Mutating a nanobody against the BRCT domain of chicken DNA nucleotidylexotransferase

Target BRCT domain: GYEIKFNKLVIFIMQRKMGMTRRTFLMELARSKGFRVESELSDSVTHIVAENNSYPEVLDWLKGQAVGDSSRFEILDISWLTACMEMGRPVDLEKKYH

Starting nanobody: EVQLLESGGGEVQPGGSLRLSCAASGFIFSNAVMSWYRQAPGKQREWVSTIINTRITFYAESVKGRFTISRDNAKNTLYLQMSSLRAEDTAVYYCAKPRRIGTDPESPDNHYWGQGTLVTVKP

Predicted structure:
Amino acid sequence: GYEIKFNKLVIFIMQRKMGMTRRTFLMELARSKGFRVESELSDSVTHIVAENNSYPEVLDWLKGQAVGDSSRFEILDISWLTACMEMGRPVDLEKKYH
Amino acid sequence: EVQLLESGGGEVQPGGSLRLSCAASGFIFSNAVMSWYRQAPGKQREWVSTIINTRITFYAESVKGRFTISRDNAKNTLYLQMSSLRAEDTAVYYCAKPRRIGTDPESPDNHYWGQGTLVTVKP
Repeated sequence: GYEIKFNKLVIFIMQRKMGMTRRTFLMELARSKGFRVESELSDSVTHIVAENNSYPEVLDWLKGQAVGDSSRFEILDISWLTACMEMGRPVDLEKKYH
Repeated sequence: EVQLLESGGGEVQPGGSLRLSCAASGFIFSNAVMSWYRQAPGKQREWVSTIINTRITFYAESVKGRFTISRDNAKNTLYLQMSSLRAEDTAVYYCAKPRRIGTDPESPDNHYWGQGTLVTVKP
């Protein structure tokens, strides 16, 4: 496995509107850069990353996931994750990523 | 400047094997996602395989079990080992590097390309 460099960020990549192969690619790429990426939505997840989903769409999807309080997640566009990977480190949360 | 130069193409009988190479320069090769694509006459350029690092690889269903992508980071070289070749594998094969880290490797958009190397599988 990969060395985890940023263990306080636990990333989940939402599969809605994303093919299985693309999701697997992004997960493996992020892991290779030292990020902790979970394949399943779990209590340890802190950041939900979505592509082609608006904020209300992600919230609606979460209601169907039996995860309890969805306000505990940072909900971000894929562009946040790609920025993190380009920098090789977590980047600050900015409006443009929500 | 990103430069990609493919080699190793040629003519081969059905069931035969070839090894393609791609010499890369102009970027930090060991950090890059690399892919092979191919384009048969009259068809769109088609994704073949992607490698993230020396261990994580992805393949189009049509080539799984027959083709192996690999890389030698010390030599800045990407490889494609092709085995059990069929007539439908006849194509120009391209080495590809995504322009951005988040580029979808299975989509031809936003890649740098080599000039290609021709593989012909004889009838």

The site was mostly helical, comprising target residues T21 to S32, a second patch at T82, M85 and E86, and the loop residues G1 and Y2. Target F25 sat at its center, surrounded by the nanobody's V33 (CDR1), I52 and F58 (CDR2), and P105 (CDR3). Numbering runs sequentially along each chain, with no antibody scheme, and all mutations were in the nanobody.

Every structure and outcome here was computed, and none was measured at the bench. Each design was built on and compared with the best one so far, called the baseline.

1. F58T, I101Y and E106S together scored far below the starting nanobody. F58 had rested on target T24 and F25, while in CDR3, I101 had met target L29, T82, M85 and E86, and E106 had met target T21. The design had no reliable pose. Removing one aromatic ring and forcing in another may have spoiled the fit, but the three effects could not be separated.

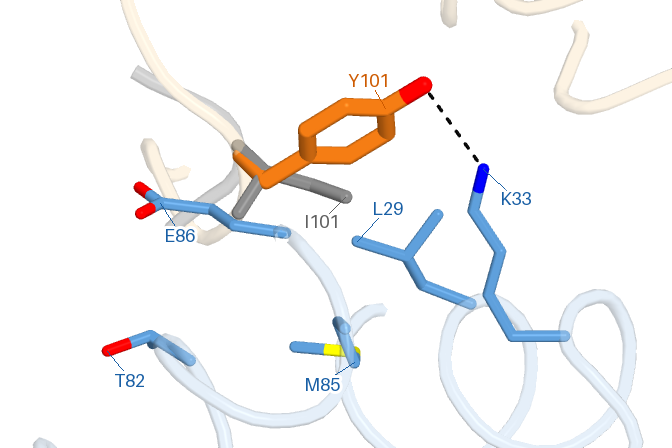
I101Y beside target L29, T82, M85 and E86, with the old side chain in gray, the new one in orange and target residues in blue. These views use one predicted model apiece and draw its polar contacts as dashes; some don't hold up in repeat predictions, and the text doesn't count them.

2. I101F with D104A, both in CDR3, was predicted to diminish binding sharply. D104 had only grazed target R22, whereas I101 had bridged the two helical patches. A rigid ring may have fitted poorly in place of isoleucine, or the lost negative charge may have mattered. No dependable complex emerged to settle it.

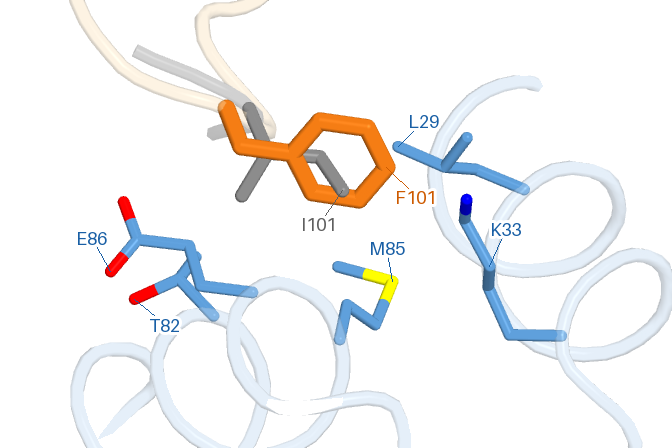
I101F shown with target L29, T82, M85 and E86.

3. G102V, alone in CDR3, was predicted to boost binding and became the baseline. Glycine had made a backbone hydrogen bond to target R22, and valine traded it for packing against target T82 and M85. Covering that partly nonpolar patch with a compact side chain was apparently worth more than the bond.

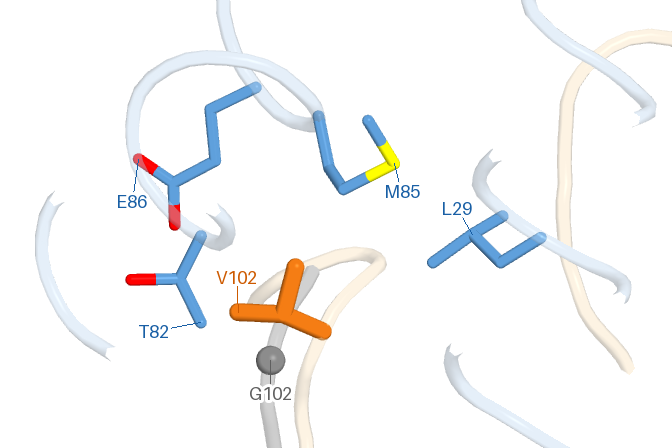
G102V near target L29, T82, M85 and E86.

4. I52W plus I101L scored far below the new baseline. I52 had nestled against target F25, E28 and L29, and I101 against target L29 and E86. Tryptophan may have been too large for that spot on the helix, although leucine also changed the branching at 101. The nanobody could not be placed with confidence, so crowding remained a guess.

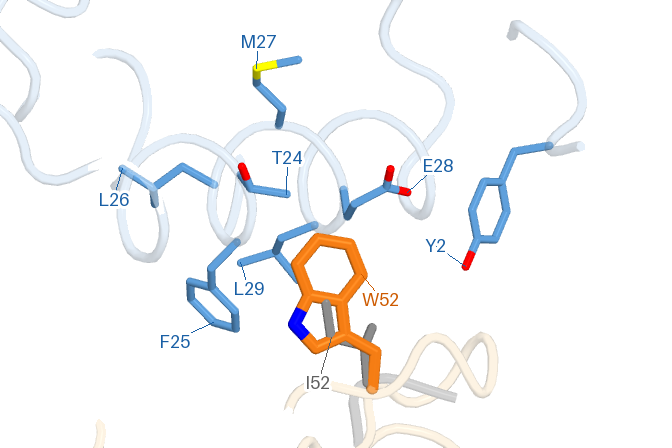
I52W laid onto the earlier design's pose, with target F25, E28 and L29 among the residues drawn.

5. F58L with the reversion V102G scored about level with the baseline, which was kept. L58 held on to target F25 but lost target T24 and E28, and G102 only brushed its surroundings. Meanwhile, framework W47 gained contact with target T21. That gain may have offset the losses, though the contacts did not fully explain the tie.

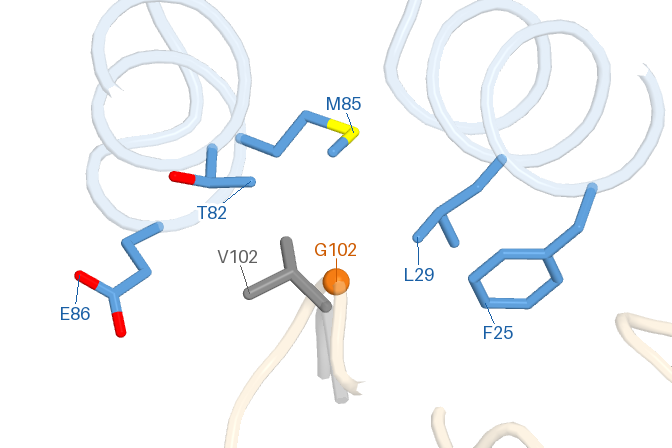
V102G with target F25, L29, T82 and M85.

6. F58E, D104Y and P105W were predicted to diminish binding greatly. F58 and P105 had both flanked the ring of target F25, with D104 at the edge near target R22. Putting a charge on one side of that hydrophobic residue and two bulky rings near the other plausibly disrupted the packing, but there was no trustworthy pose to inspect.

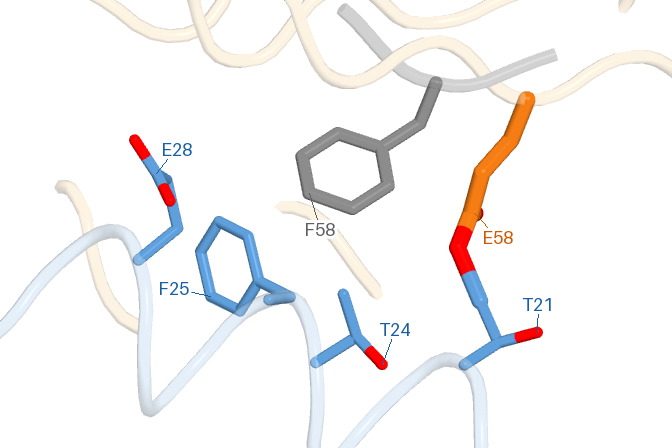
F58E alongside target T21, T24, F25 and E28.

7. Combining N53V, I101L and E106D gave a design that scored far below the baseline. In CDR2, valine could not supply the polar side chain of N53, which had hydrogen-bonded to target Y2. The other mutations reshaped the residue facing target L29 and E86 and shortened the one reaching target T21. With the pose uncertain, any of them could have contributed.

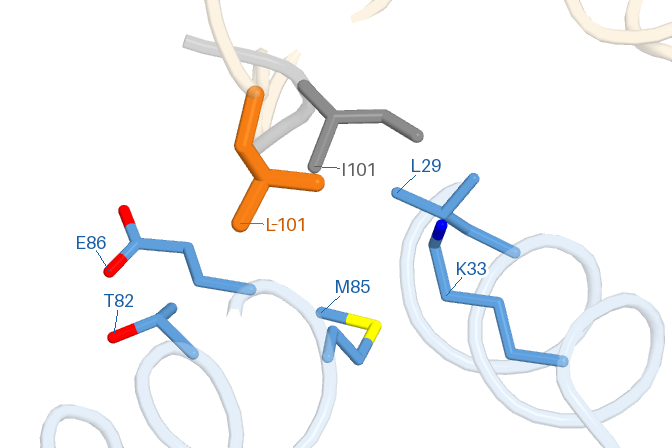
I101L next to target L29, T82, M85 and E86.

8. The CDR3 mutations R100H, V102M and E106Q scored below the baseline. Methionine kept target T82 and M85 and reached on to target L26 and I78. However, H100 lost a faint contact with target E86, Q106 only skimmed target T21, I101 left target L29, and N53 lost its bond to target Y2. A longer reach at one position did not make a better interface overall.

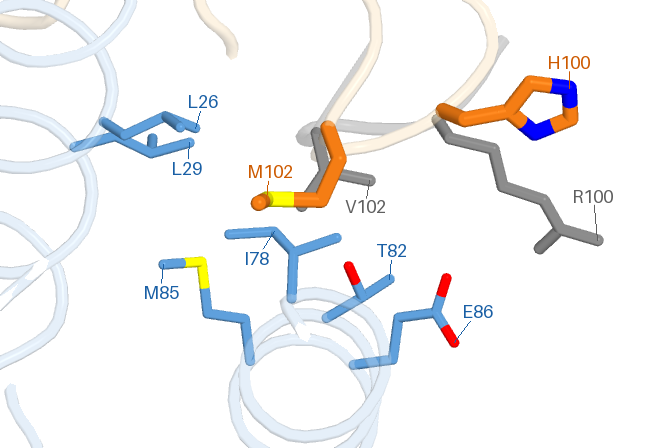
V102M and R100H with target L26, I78, T82, M85 and E86.

9. R55L, R100K and D104M were predicted to diminish binding severely. The original residues had made only glancing contacts: R55 in CDR2 with target G1 and Y2, R100 with target E86, and D104 with target R22. These hardly explained the drop, and the new pose was unresolved. Replacing two charged rim residues with greasy ones may have altered the electrostatics or loop shape.

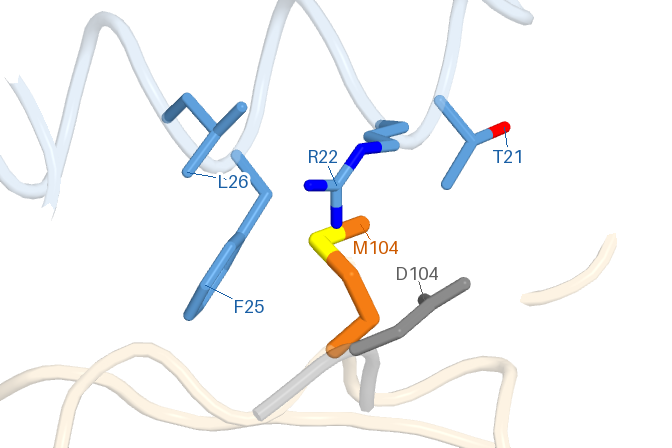
D104M near target T21, R22, F25 and L26.

10. R55Y paired with P105W scored far below the baseline and gave no reliable pose. R55 had lain at the fringe by target G1 and Y2, while P105 had pressed on target F25. Both designs containing W105 had now fared badly, suggesting limited room there, although neither tested it alone.

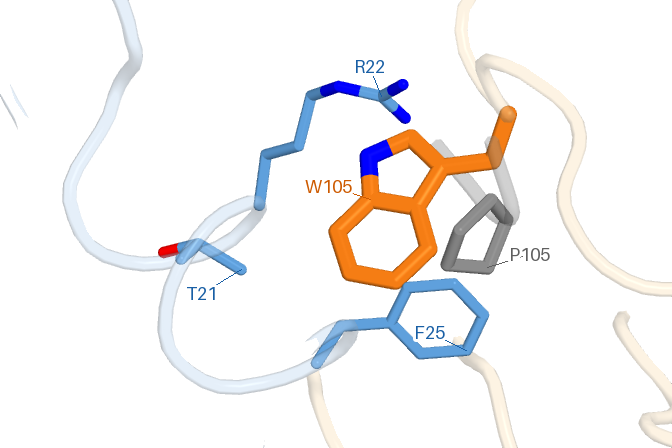
P105W beside target T21, R22 and F25.

11. D104F by itself was predicted to diminish binding. Where aspartate had scarcely reached target R22, phenylalanine lay against target T21, R22 and F25, but nanobody E106 lost its contact with T21. The added ring may have displaced a useful neighbor, or a negative charge may simply have suited the area near the target's arginine better.

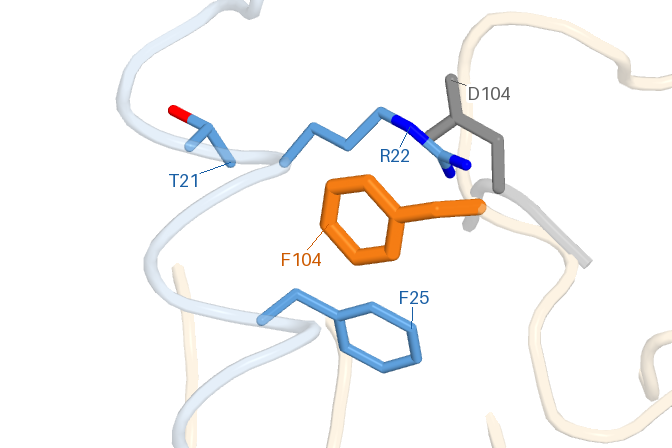
D104F shown with target T21, R22 and F25.

12. R55G with H111F scored far below the baseline. R55 had only brushed target G1 and Y2, and H111 in CDR3 had made no consistent target contact, so direct contacts did not account for this. The design had no convincing pose. Glycine might have loosened CDR2, or phenylalanine might have changed how CDR3 folded.

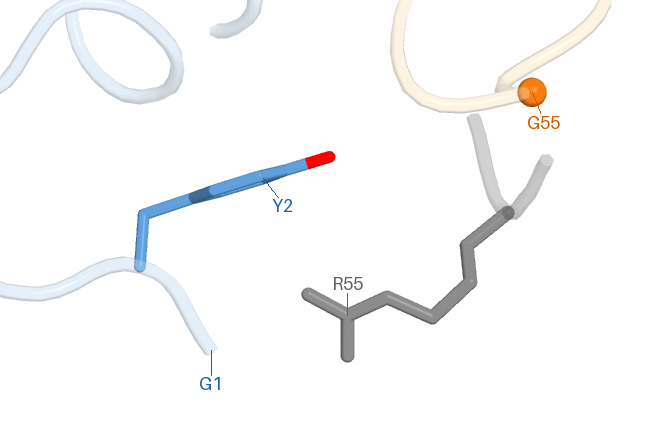
R55G next to target G1 and Y2.

13. R55G, P105I and H111F also scored far below the baseline, again without a dependable pose. This repeated the previous design and added a branched hydrophobic residue where proline had met target F25. Since the other two mutations had already caused a large drop, the result said little about isoleucine itself.

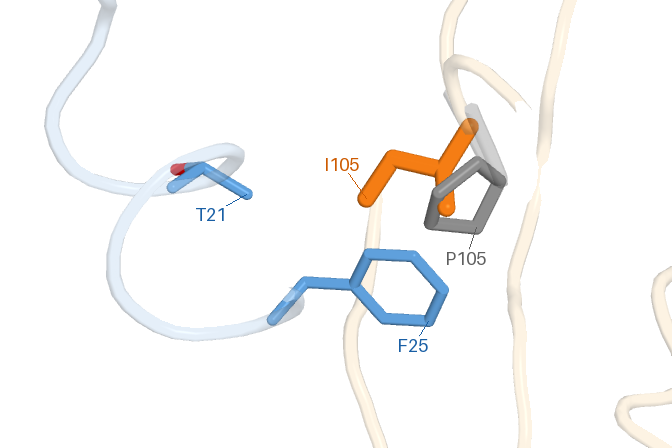
P105I alongside target T21 and F25.

14. I56T with P105I was predicted to boost binding, and both joined V102 in the baseline. In CDR2, T56 kept the packing on target E28 and added a hydrogen bond to target Y2, as suits a residue that is branched like isoleucine but carries a hydroxyl. I105 stayed on target F25, and framework W47 picked up target T21. Neither mutation could be credited alone, but I105 was clearly tolerated here.

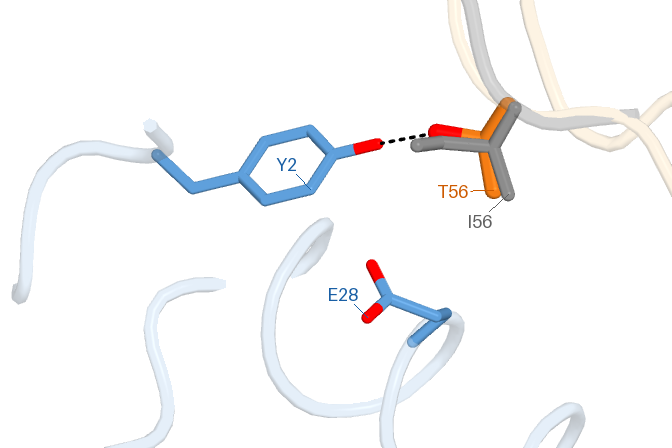
I56T with target Y2 and E28.

15. I101P alone scored below this baseline. Isoleucine had leaned on target L29, M85 and E86, whereas the shorter proline only grazed target F25 and L29. V102 gained target L26, but N53 and T56 both lost their hydrogen bonds to target Y2. Constraining the CDR3 backbone may therefore have shifted the nanobody enough to affect CDR2.

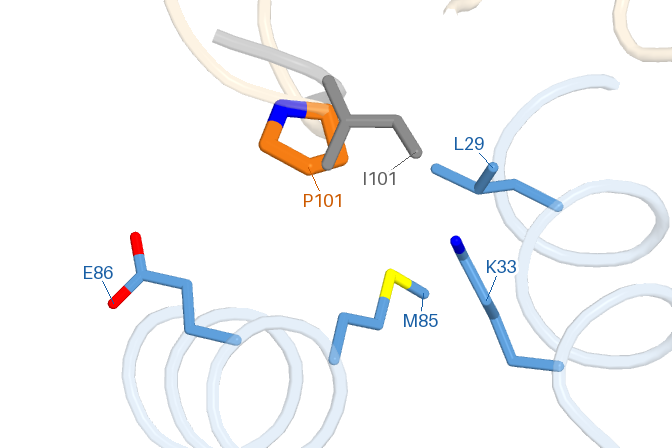
I101P near target L29, K33, M85 and E86.

16. R99K together with I101P was likewise predicted to diminish binding. Neither arginine nor lysine at CDR3 position 99 held a steady contact with the target. P101 again touched it only lightly, V102 reached target L26, and both bonds to target Y2 disappeared. The conservative swap at 99 did not rescue the proline.

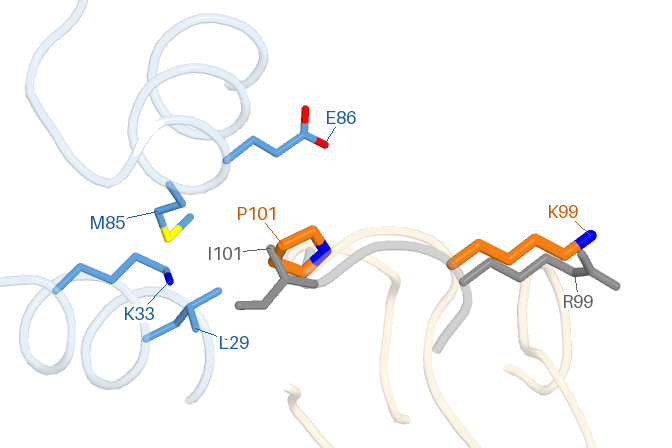
I101P and R99K with target L29, K33, M85 and E86.

17. F58I, V102L and E106D scored far below the baseline. These mutations removed the ring spanning target T24, F25 and E28, enlarged the residue on target T82 and M85, and shortened the one on target T21. Each preserved hydrophobicity or charge, which hinted that shape mattered, but no reliable pose showed which change was responsible.

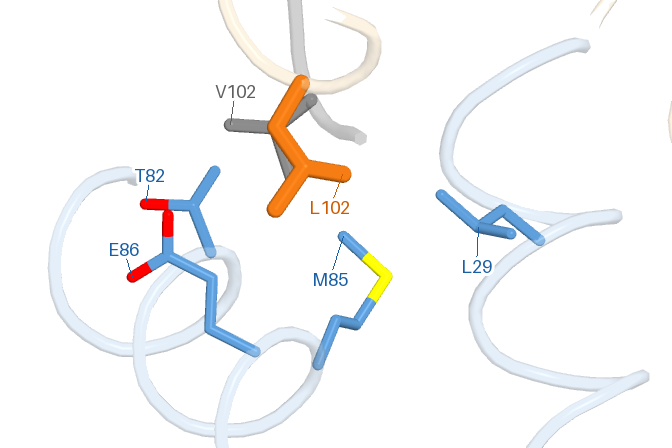
V102L beside target L29, T82, M85 and E86.

18. I28T, I101P and V102A were predicted to boost binding, and all three were kept. Nanobody position 28, in CDR1, had no steady target contact before or after. P101 now packed against target E86 and A102 against target T82, while both hydrogen bonds to target Y2 survived. The smaller alanine may have let proline settle without disturbing CDR2, although a contribution from I28T could not be excluded.

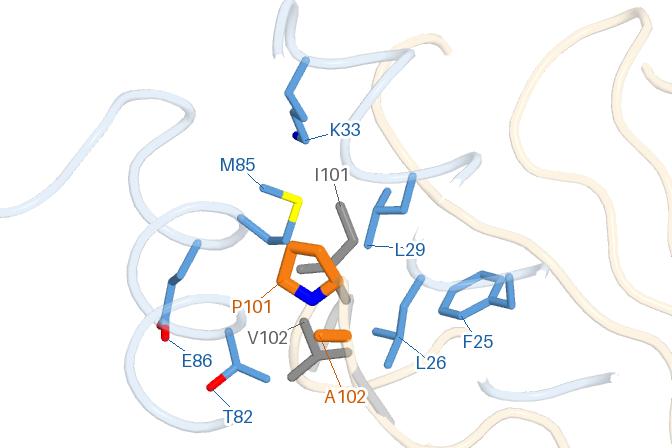
V102A and I101P with target F25, L29, T82, M85 and E86.

Design 18 was the best overall and scored far above the start, with a confidently predicted interface. Relative to the starting nanobody, it carried I28T, I56T, I101P, G102A and P105I.

Final nanobody: EVQLLESGGGEVQPGGSLRLSCAASGFTFSNAVMSWYRQAPGKQREWVSTIINTRTTFYAESVKGRFTISRDNAKNTLYLQMSSLRAEDTAVYYCAKPRRPATDIESPDNHYWGQGTLVTVKP

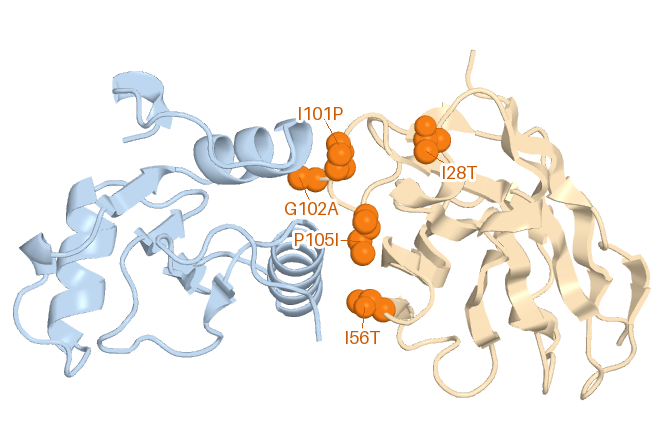
The whole final complex, with the target in pale blue, the nanobody in pale orange and side chains that differ from the start as orange spheres.

For this target, the predictions favored a hydrophobic collar around target F25, formed by nanobody V33, I52, F58 and I105, with W47 and E106 resting on target T21. Leucine at 58 was tolerated in one combination, and proline also served at 105. Target Y2 was best met by small polar side chains, N53 and T56, with R55 packed alongside. Facing target T82 and E86, the predictions preferred compact nonpolar residues at 101 and 102, best chosen as a pair: isoleucine did better than proline beside V102, while proline succeeded beside A102 in the design that also carried T28.

The predictions argued against phenylalanine at 104, despite its added contacts. Designs also scored lower whenever they had aromatics at 52, 101 or 105, leucine at 101, residues longer than valine at 102, polar residues at 58, or replacements for N53, R55 or E106, though those warnings all came from combined mutations. Overall, the predictions favored modest side chains that let CDR2 and CDR3 sit on the target at the same time.